The target is a putative bacterial nucleotidyltransferase, with this sequence: MKASEALDLHREEIRRIILANKAENPRVFGSVATGLDDEDSDLDILLDPTDGMDLFDLNGLANDLEELLHVSVDVITERSIRPRFRDSILSSTRPL

The starting design is a 92-residue helical minibinder: MEKLKEFLEDLDENIEDYVEGGVEKLLKYEEIMGEVYDKVDDEFIERYKRSINALYKRYKKAKDEEEKRRLKVKTVIAFKNFLEEVDKKLSQ

The site combines a loop and helix of the target, running from P49 to E67, with a second stretch around T77 to R84. The binder's helix 2 lies across both, meeting the target's P49, L55 and L58 and its arginines R79, R82 and R84. Helix 3 follows the target's N59 to E67, and helix 4 meets its F56.

All structures and binding effects here come from computer prediction, not from laboratory measurement. Each variant is made from, and compared with, the best design so far, called the parent sequence.

## Variant 1: G22Y/E31D

With G22Y/E31D, predicted association with the target is weaker than for the parent sequence. The binder's G22 sits in a loop grazing target M53 and D54, while its E31 in helix 2 forms a salt bridge with target R79. The variant cannot be placed reliably. Tyrosine may crowd the loop, or the shorter aspartate may struggle to reach R79, but the two effects cannot be separated.

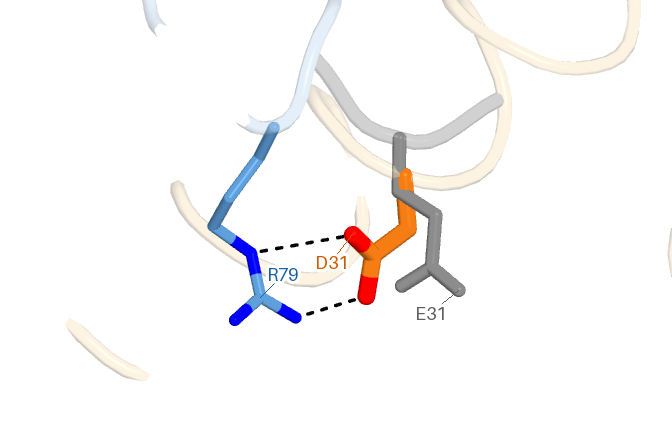
E31D beside target R79, with the old side chain in gray, the new one in orange and target residues in blue. Dashes in these pictures mark polar contacts in a single prediction; the description keeps to bonds found in a majority of the models.

## Variant 2: E30Q

The predicted effect of E30Q on binding is neutral. The binder's E30, in helix 2, hydrogen-bonds to target T77, including its backbone, and to S80. Glutamine keeps those bonds and gives up only a contact with target L58, suggesting that the negative charge is dispensable. With no gain, E30 stays.

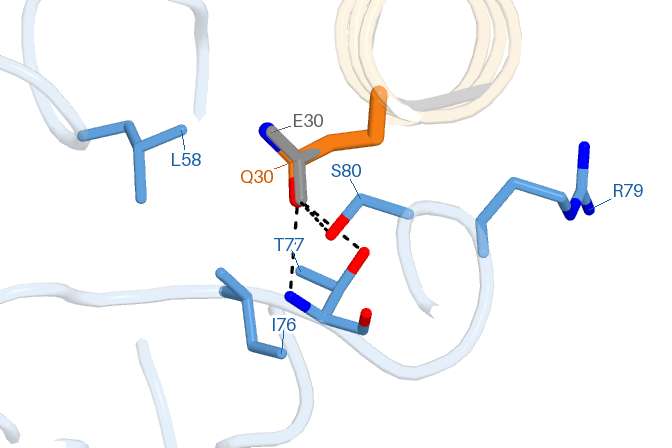
E30Q among target L58, I76, T77, R79 and S80.

## Variant 3: E30L

E30L is expected to make the binder inferior to the parent sequence. Leucine still rests against target T77, R79 and S80, but its side chain cannot make hydrogen bonds, and the binder's V23 also loses contact with target P49. Set beside the glutamine result, this suggests that position 30 needs a polar tip.

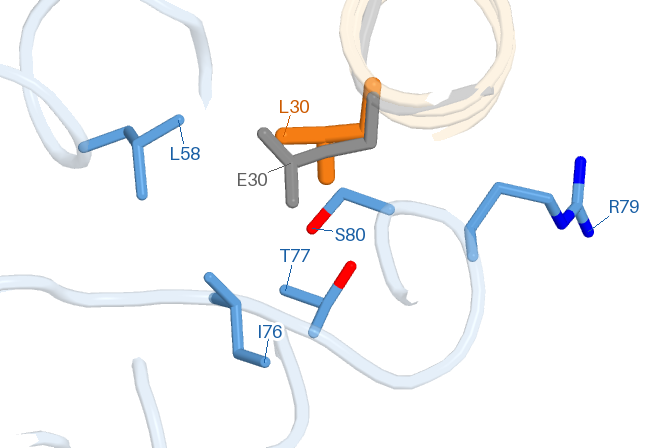
E30L with target L58, I76, T77, R79 and S80.

## Variant 4: Y18E/K57G

Y18E/K57G is predicted to bind far worse than the parent sequence. The binder's Y18 in helix 1 only brushes target L55 and F56, and its K57 in helix 3 only brushes N63 and E67, yet no dependable complex emerges. Such light contacts explain little. Losing an aromatic ring or putting glycine in a helix may unsettle the binder itself.

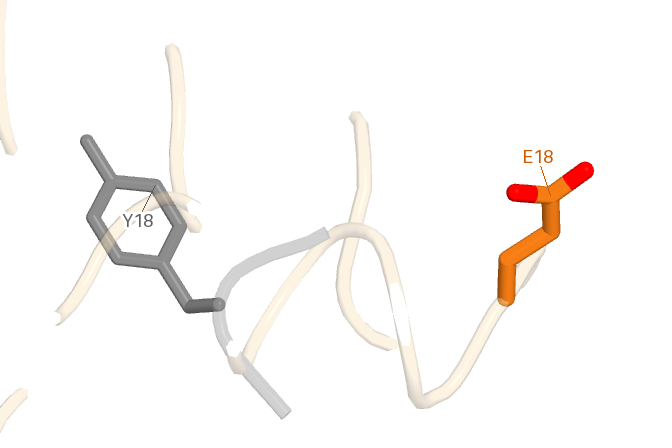
Y18E laid onto the earlier design's pose, with no target residue close enough to draw.

## Variant 5: Y56K

For the binder carrying Y56K, modelled association is less favorable. Its Y56 in helix 3 lies against target G60 and N63, and with lysine there the binding pose becomes uncertain. Glycine leaves an open patch on the target helix, which a broad ring probably covers better than a flexible, charged chain.

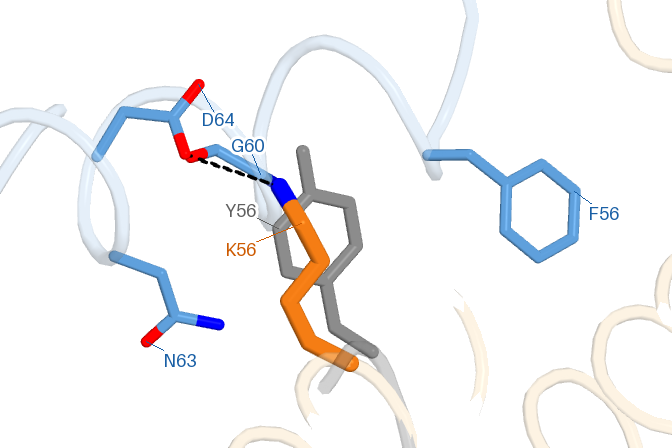
Y56K near target F56, G60, N63 and D64.

## Variant 6: K72F

The computed effect of K72F is strongly unfavorable. The binder's K72 in helix 4 leans on target F56, so an aromatic partner might seem natural, but the variant finds no reliable placement. Target D54 is also nearby, and a long, positive side chain may suit this mixed surface better than a rigid ring.

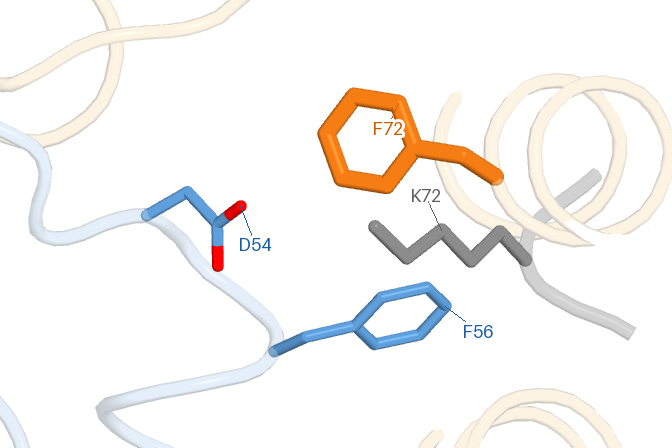
K72F beside target D54 and F56.

## Variant 7: Y18Q/V23L

Y18Q/V23L is expected to make a poorer binder than the parent sequence. At the start of binder helix 2, L23 retains valine's contact with target P49 and its backbone hydrogen bond to M53, and also reaches T50 and D51. The binder's Y59 now meets target F56, and its K72 pairs with D54. Q18, however, loses tyrosine's light touch on the target. More contacts need not mean a better design, though neither mutation can be singled out here.

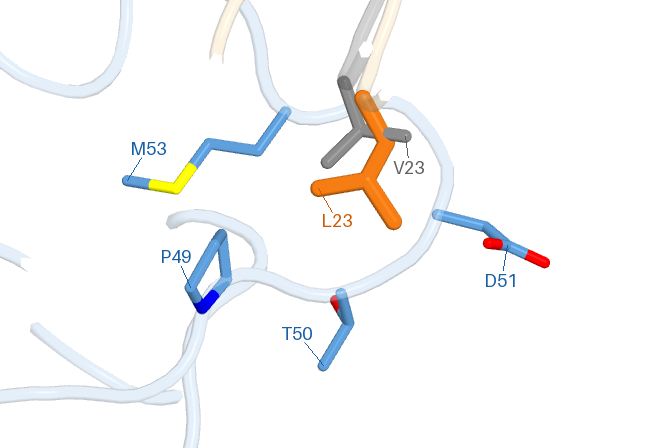
V23L against target P49, T50, D51 and M53.

## Variant 8: Y29P

Y29P binds far worse than the parent sequence in the prediction. The binder's Y29 only skims target L58 and N59, but with proline no trustworthy pose remains. Proline breaks a helix's backbone hydrogen bonding, so it probably distorts helix 2 right beside E30.

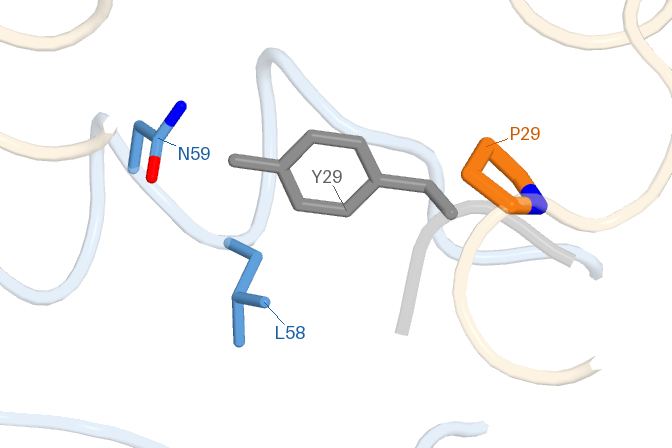
Y29P near target L58 and N59.

## Variant 9: Y18K

With Y18K, predicted association falls below that of the parent sequence. Lysine makes no lasting target contact, and the interface shifts: the binder's Y56 gains target F56 and D64, while its V23 gains T50 but loses the backbone bond to M53. Every variant replacing Y18 has fared worse, and this one isolates the position. The ring may help hold neighboring parts of the binder in place.

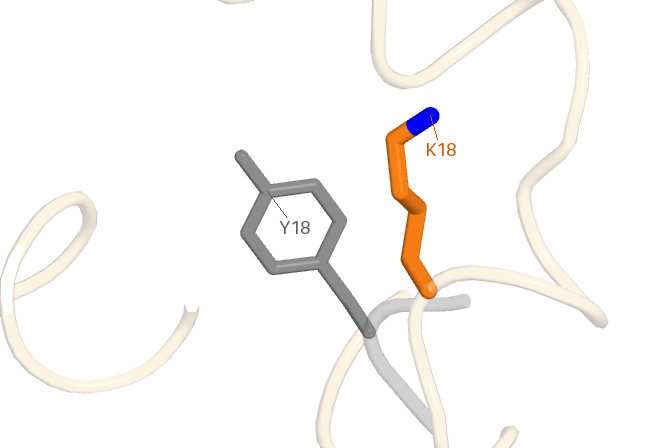
Y18K, with no target residue near enough to be shown.

## Variant 10: L26A/L27K

The modelled effect of L26A/L27K is a large setback. In helix 2, the binder's L26 nestles among target P49, M53, D54, L55 and L58, and its L27 lies along R79. The variant has no well-defined pose. Alanine would leave a largely hydrophobic pocket underfilled, and lysine would put a positive charge by an arginine, so either could contribute.

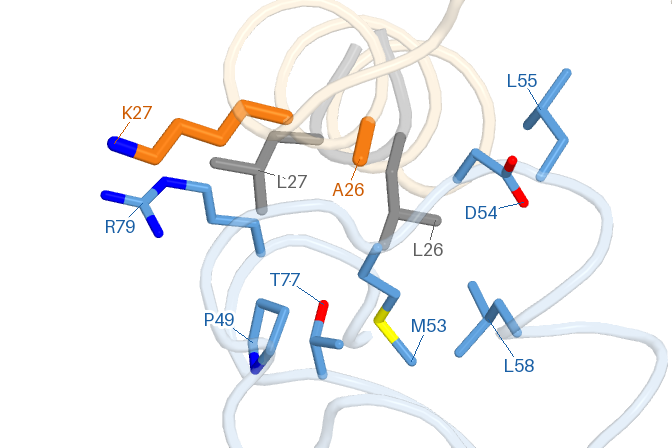
L26A/L27K with target P49, M53, D54, L55, L58, T77 and R79.

## Variant 11: G34E/Y37Q

G34E/Y37Q is expected to leave the binder far inferior to the parent sequence. Further along helix 2, the binder's G34 passes close to target S80 and R82, and its Y37 rests on R82. No convincing complex forms in the model. Glutamate may not fit where glycine did, and glutamine offers the arginine no aromatic face, but neither is tested alone.

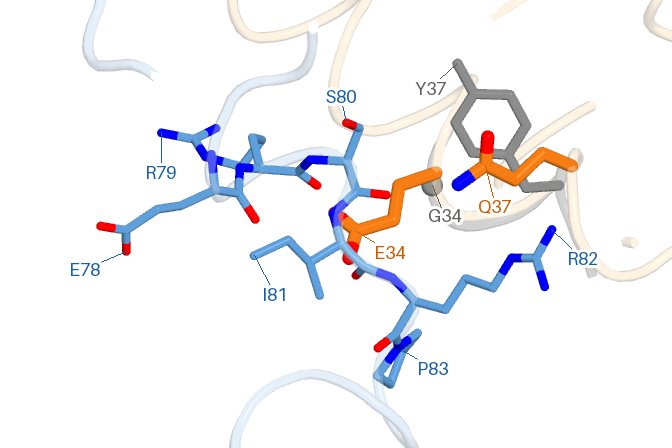
G34E/Y37Q laid onto the earlier design's pose, beside target E78 to P83.

## Variant 12: V76E

V76E is predicted to bind worse than the parent sequence. The binder's V76 in helix 4 lightly touches target F56, whereas glutamate makes no stable contact. The binder's Y56 and Y59 now reach that ring and its K72 pairs with target D54, without making up the difference. A charge is probably unwelcome at this hydrophobic edge.

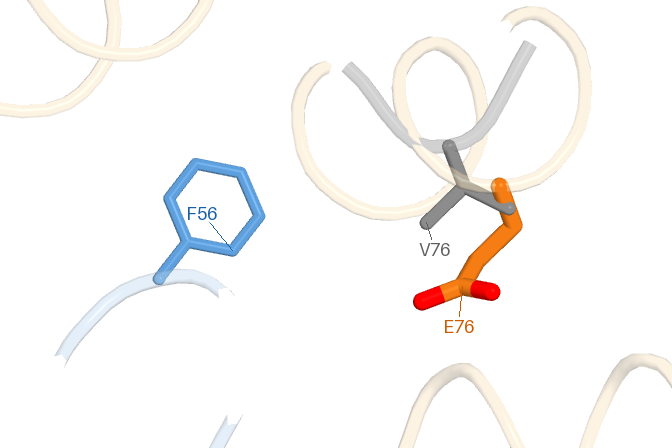
V76E beside target F56.

## Variant 13: L26E

For the binder carrying L26E, computed association is strongly disfavored. Leucine's fit among target P49, M53, L55 and L58 gives way to an uncertain pose. Burying a carboxylate in this greasy pocket, next to the target's acidic D54, is likely to be costly.

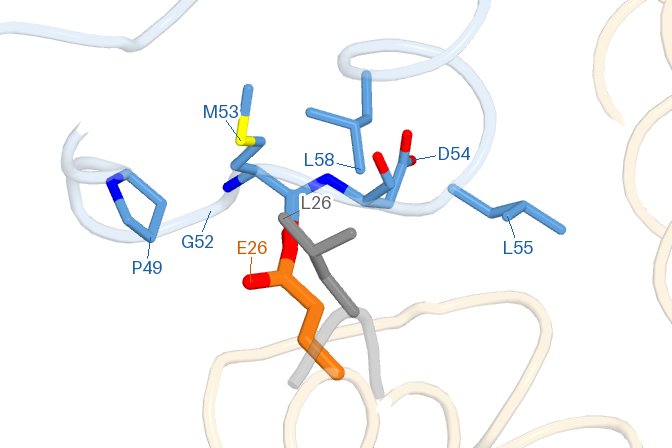
L26E among target P49, G52, M53, D54, L55 and L58.

## Variant 14: L26Y

The predicted effect of L26Y is strongly unfavorable. Tyrosine keeps much of leucine's hydrophobic character, yet the binder again cannot be positioned with confidence. The pocket seems to select for size and shape too, with little room for a ring and its hydroxyl.

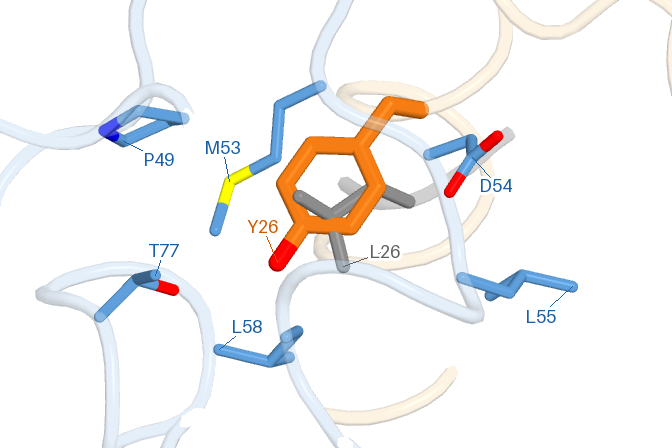
L26Y among target P49, M53, D54, L55, L58 and T77.

## Variant 15: V23T

V23T is expected to leave the binder on par with the parent sequence. Threonine keeps the backbone bond to target M53 and trades valine's contact with P49 for hydrogen bonds to the backbone of G52 and M53. The binder's K57 also settles against target N63. The exchange appears roughly even, and V23 stays.

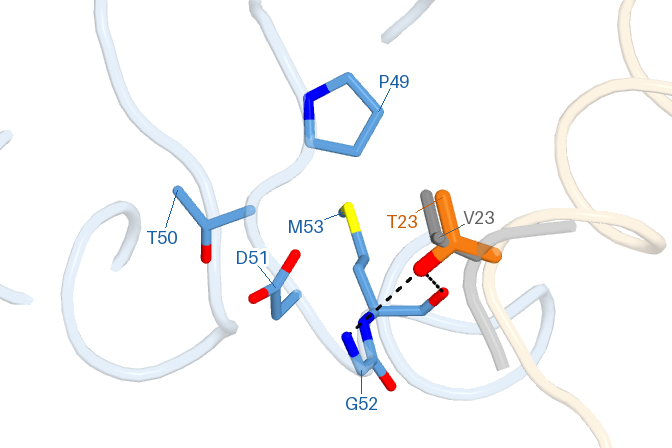
V23T along target P49 to M53.

## Variant 16: Y59W/K72R

Y59W/K72R is predicted to bind better than the parent sequence. The binder's R72 keeps the contact with target F56 and adds a salt bridge to D54, as suits a long side chain with a flat, charged tip. Its position 59, in helix 3, makes no steady target contact as either tyrosine or tryptophan.

Arginine offers the visible explanation, but lysine made the same bridge in variants 7 and 12, which fared worse, and W59 could be helping within the binder. Both mutations enter the new parent sequence.

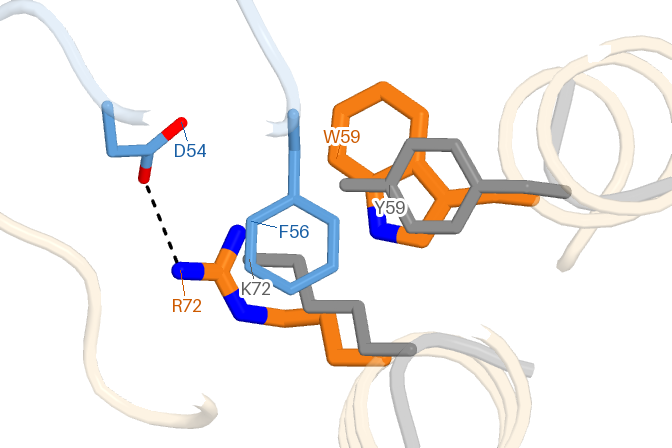
Y59W/K72R with target D54 and F56.

## Variant 17: L26F/E30K

With L26F/E30K, modelled association drops far below that of the new parent sequence, and no reliable pose is found. Phenylalanine may overfill the binder leucine's pocket, as tyrosine seemed to. Lysine cannot accept hydrogen bonds as E30 can at target T77 and S80, and it brings positive charge near R79. Their separate costs are unknown.

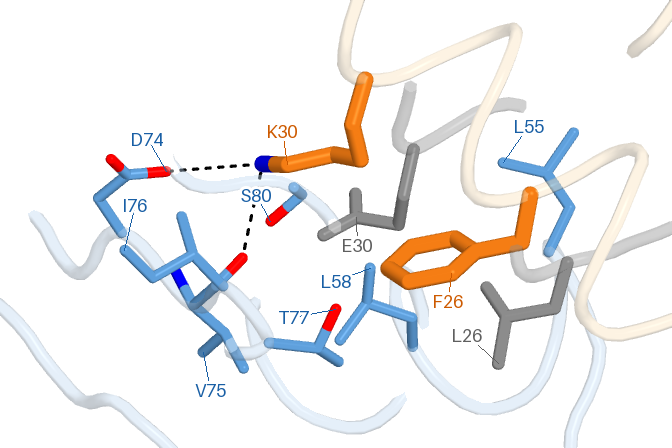
L26F/E30K with target L55, L58, D74 to T77 and S80.

## Variant 18: E46K

The computed effect of E46K is favorable. Neither glutamate nor lysine at this helix 3 position holds a contact with the target, but the binder's Y29 gains a hydrogen bond to target N59. The charge reversal may act through longer-range electrostatics or a small shift of the helices, though the contacts do not establish how. E46K joins the parent sequence.

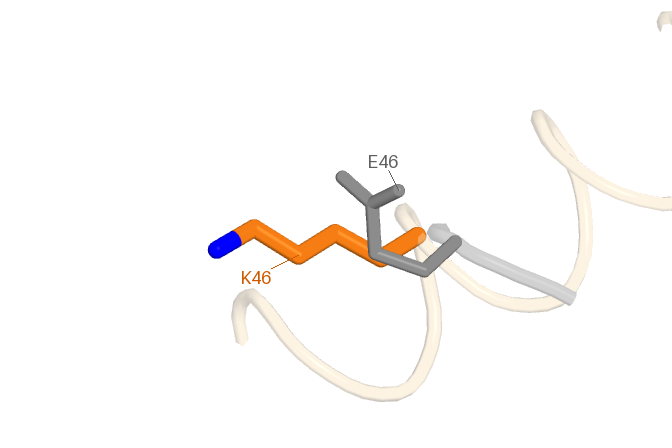
E46K, with no target residue within drawing range.

## Variant 19: V23T/F79N

V23T/F79N is expected to make the binder inferior to the parent sequence. T23 again swaps target P49 for hydrogen bonds to the G52 and M53 backbone. In binder helix 4, F79 has no steady target contact, and N79 only grazes target L55.

Elsewhere, binder Y29 loses its bond to target N59, binder E35 its bridge to R82 and binder Y56 its contact with D64. In exchange, binder Y37 meets target R82 and binder K49 pairs with D74. V23T alone was neutral in an earlier parent, so suspicion falls on F79N, which may loosen the binder's core.

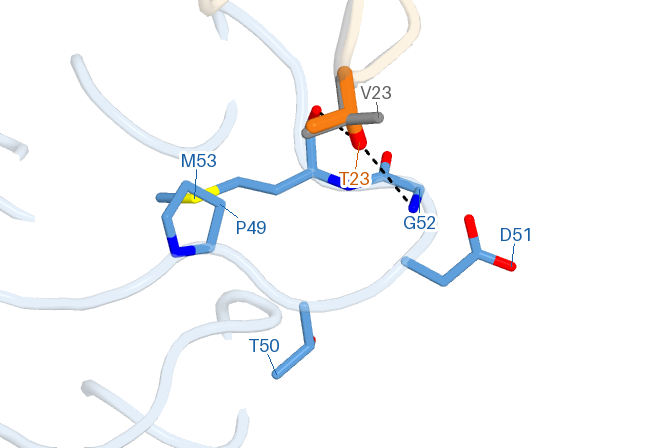
V23T beside target P49, T50, D51, G52 and M53.

## What this target wants

The best design carries E46K/Y59W/K72R and is predicted to bind far better than the starting design, with a confidently modelled interface: MEKLKEFLEDLDENIEDYVEGGVEKLLKYEEIMGEVYDKVDDEFIKRYKRSINALYKRWKKAKDEEEKRRLRVKTVIAFKNFLEEVDKKLSQ

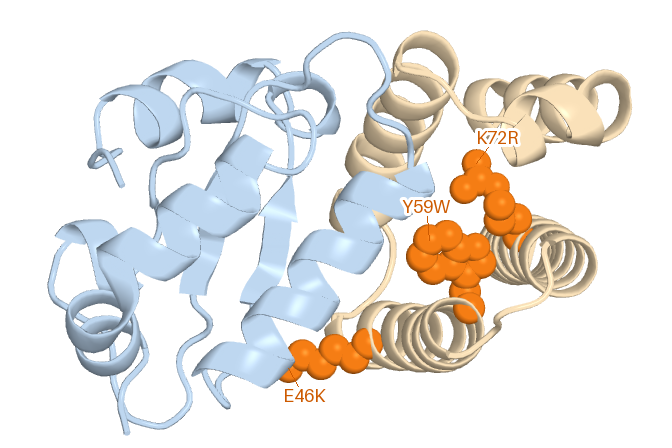
The final complex, with the target in pale blue, the binder in pale orange and side chains that differ from the start as orange spheres.

The predictions favor an intact helix 2, with leucine at binder position 26 filling the pocket between target P49, M53, L55 and L58. Position 30 does best with glutamate or glutamine bonding to target T77 and S80, and position 23 accepts valine or threonine, with its backbone bonded to target M53. In the final model, the binder's E31, E35 and D38 pair with the target's arginines R79, R82 and R84, although none was tested alone.

On helix 3, the models prefer tyrosine at position 56 over the target's G60, with binder K60 bridging to target D64 and E67. On helix 4, they favor a long, positive side chain at 72, between target D54 and F56, and a nonpolar one at 76. Away from close contact, they favor Y18, K46 and probably F79, with W59 retained as R72's companion mutation.

The predictions argue against charge or aromatic bulk at binder position 26, leucine at 30, proline at 29, lysine at 56, phenylalanine at 72 and glutamate at 76. They also suggest caution in replacing aromatic residues that hardly meet the target, since these may support the residues that do.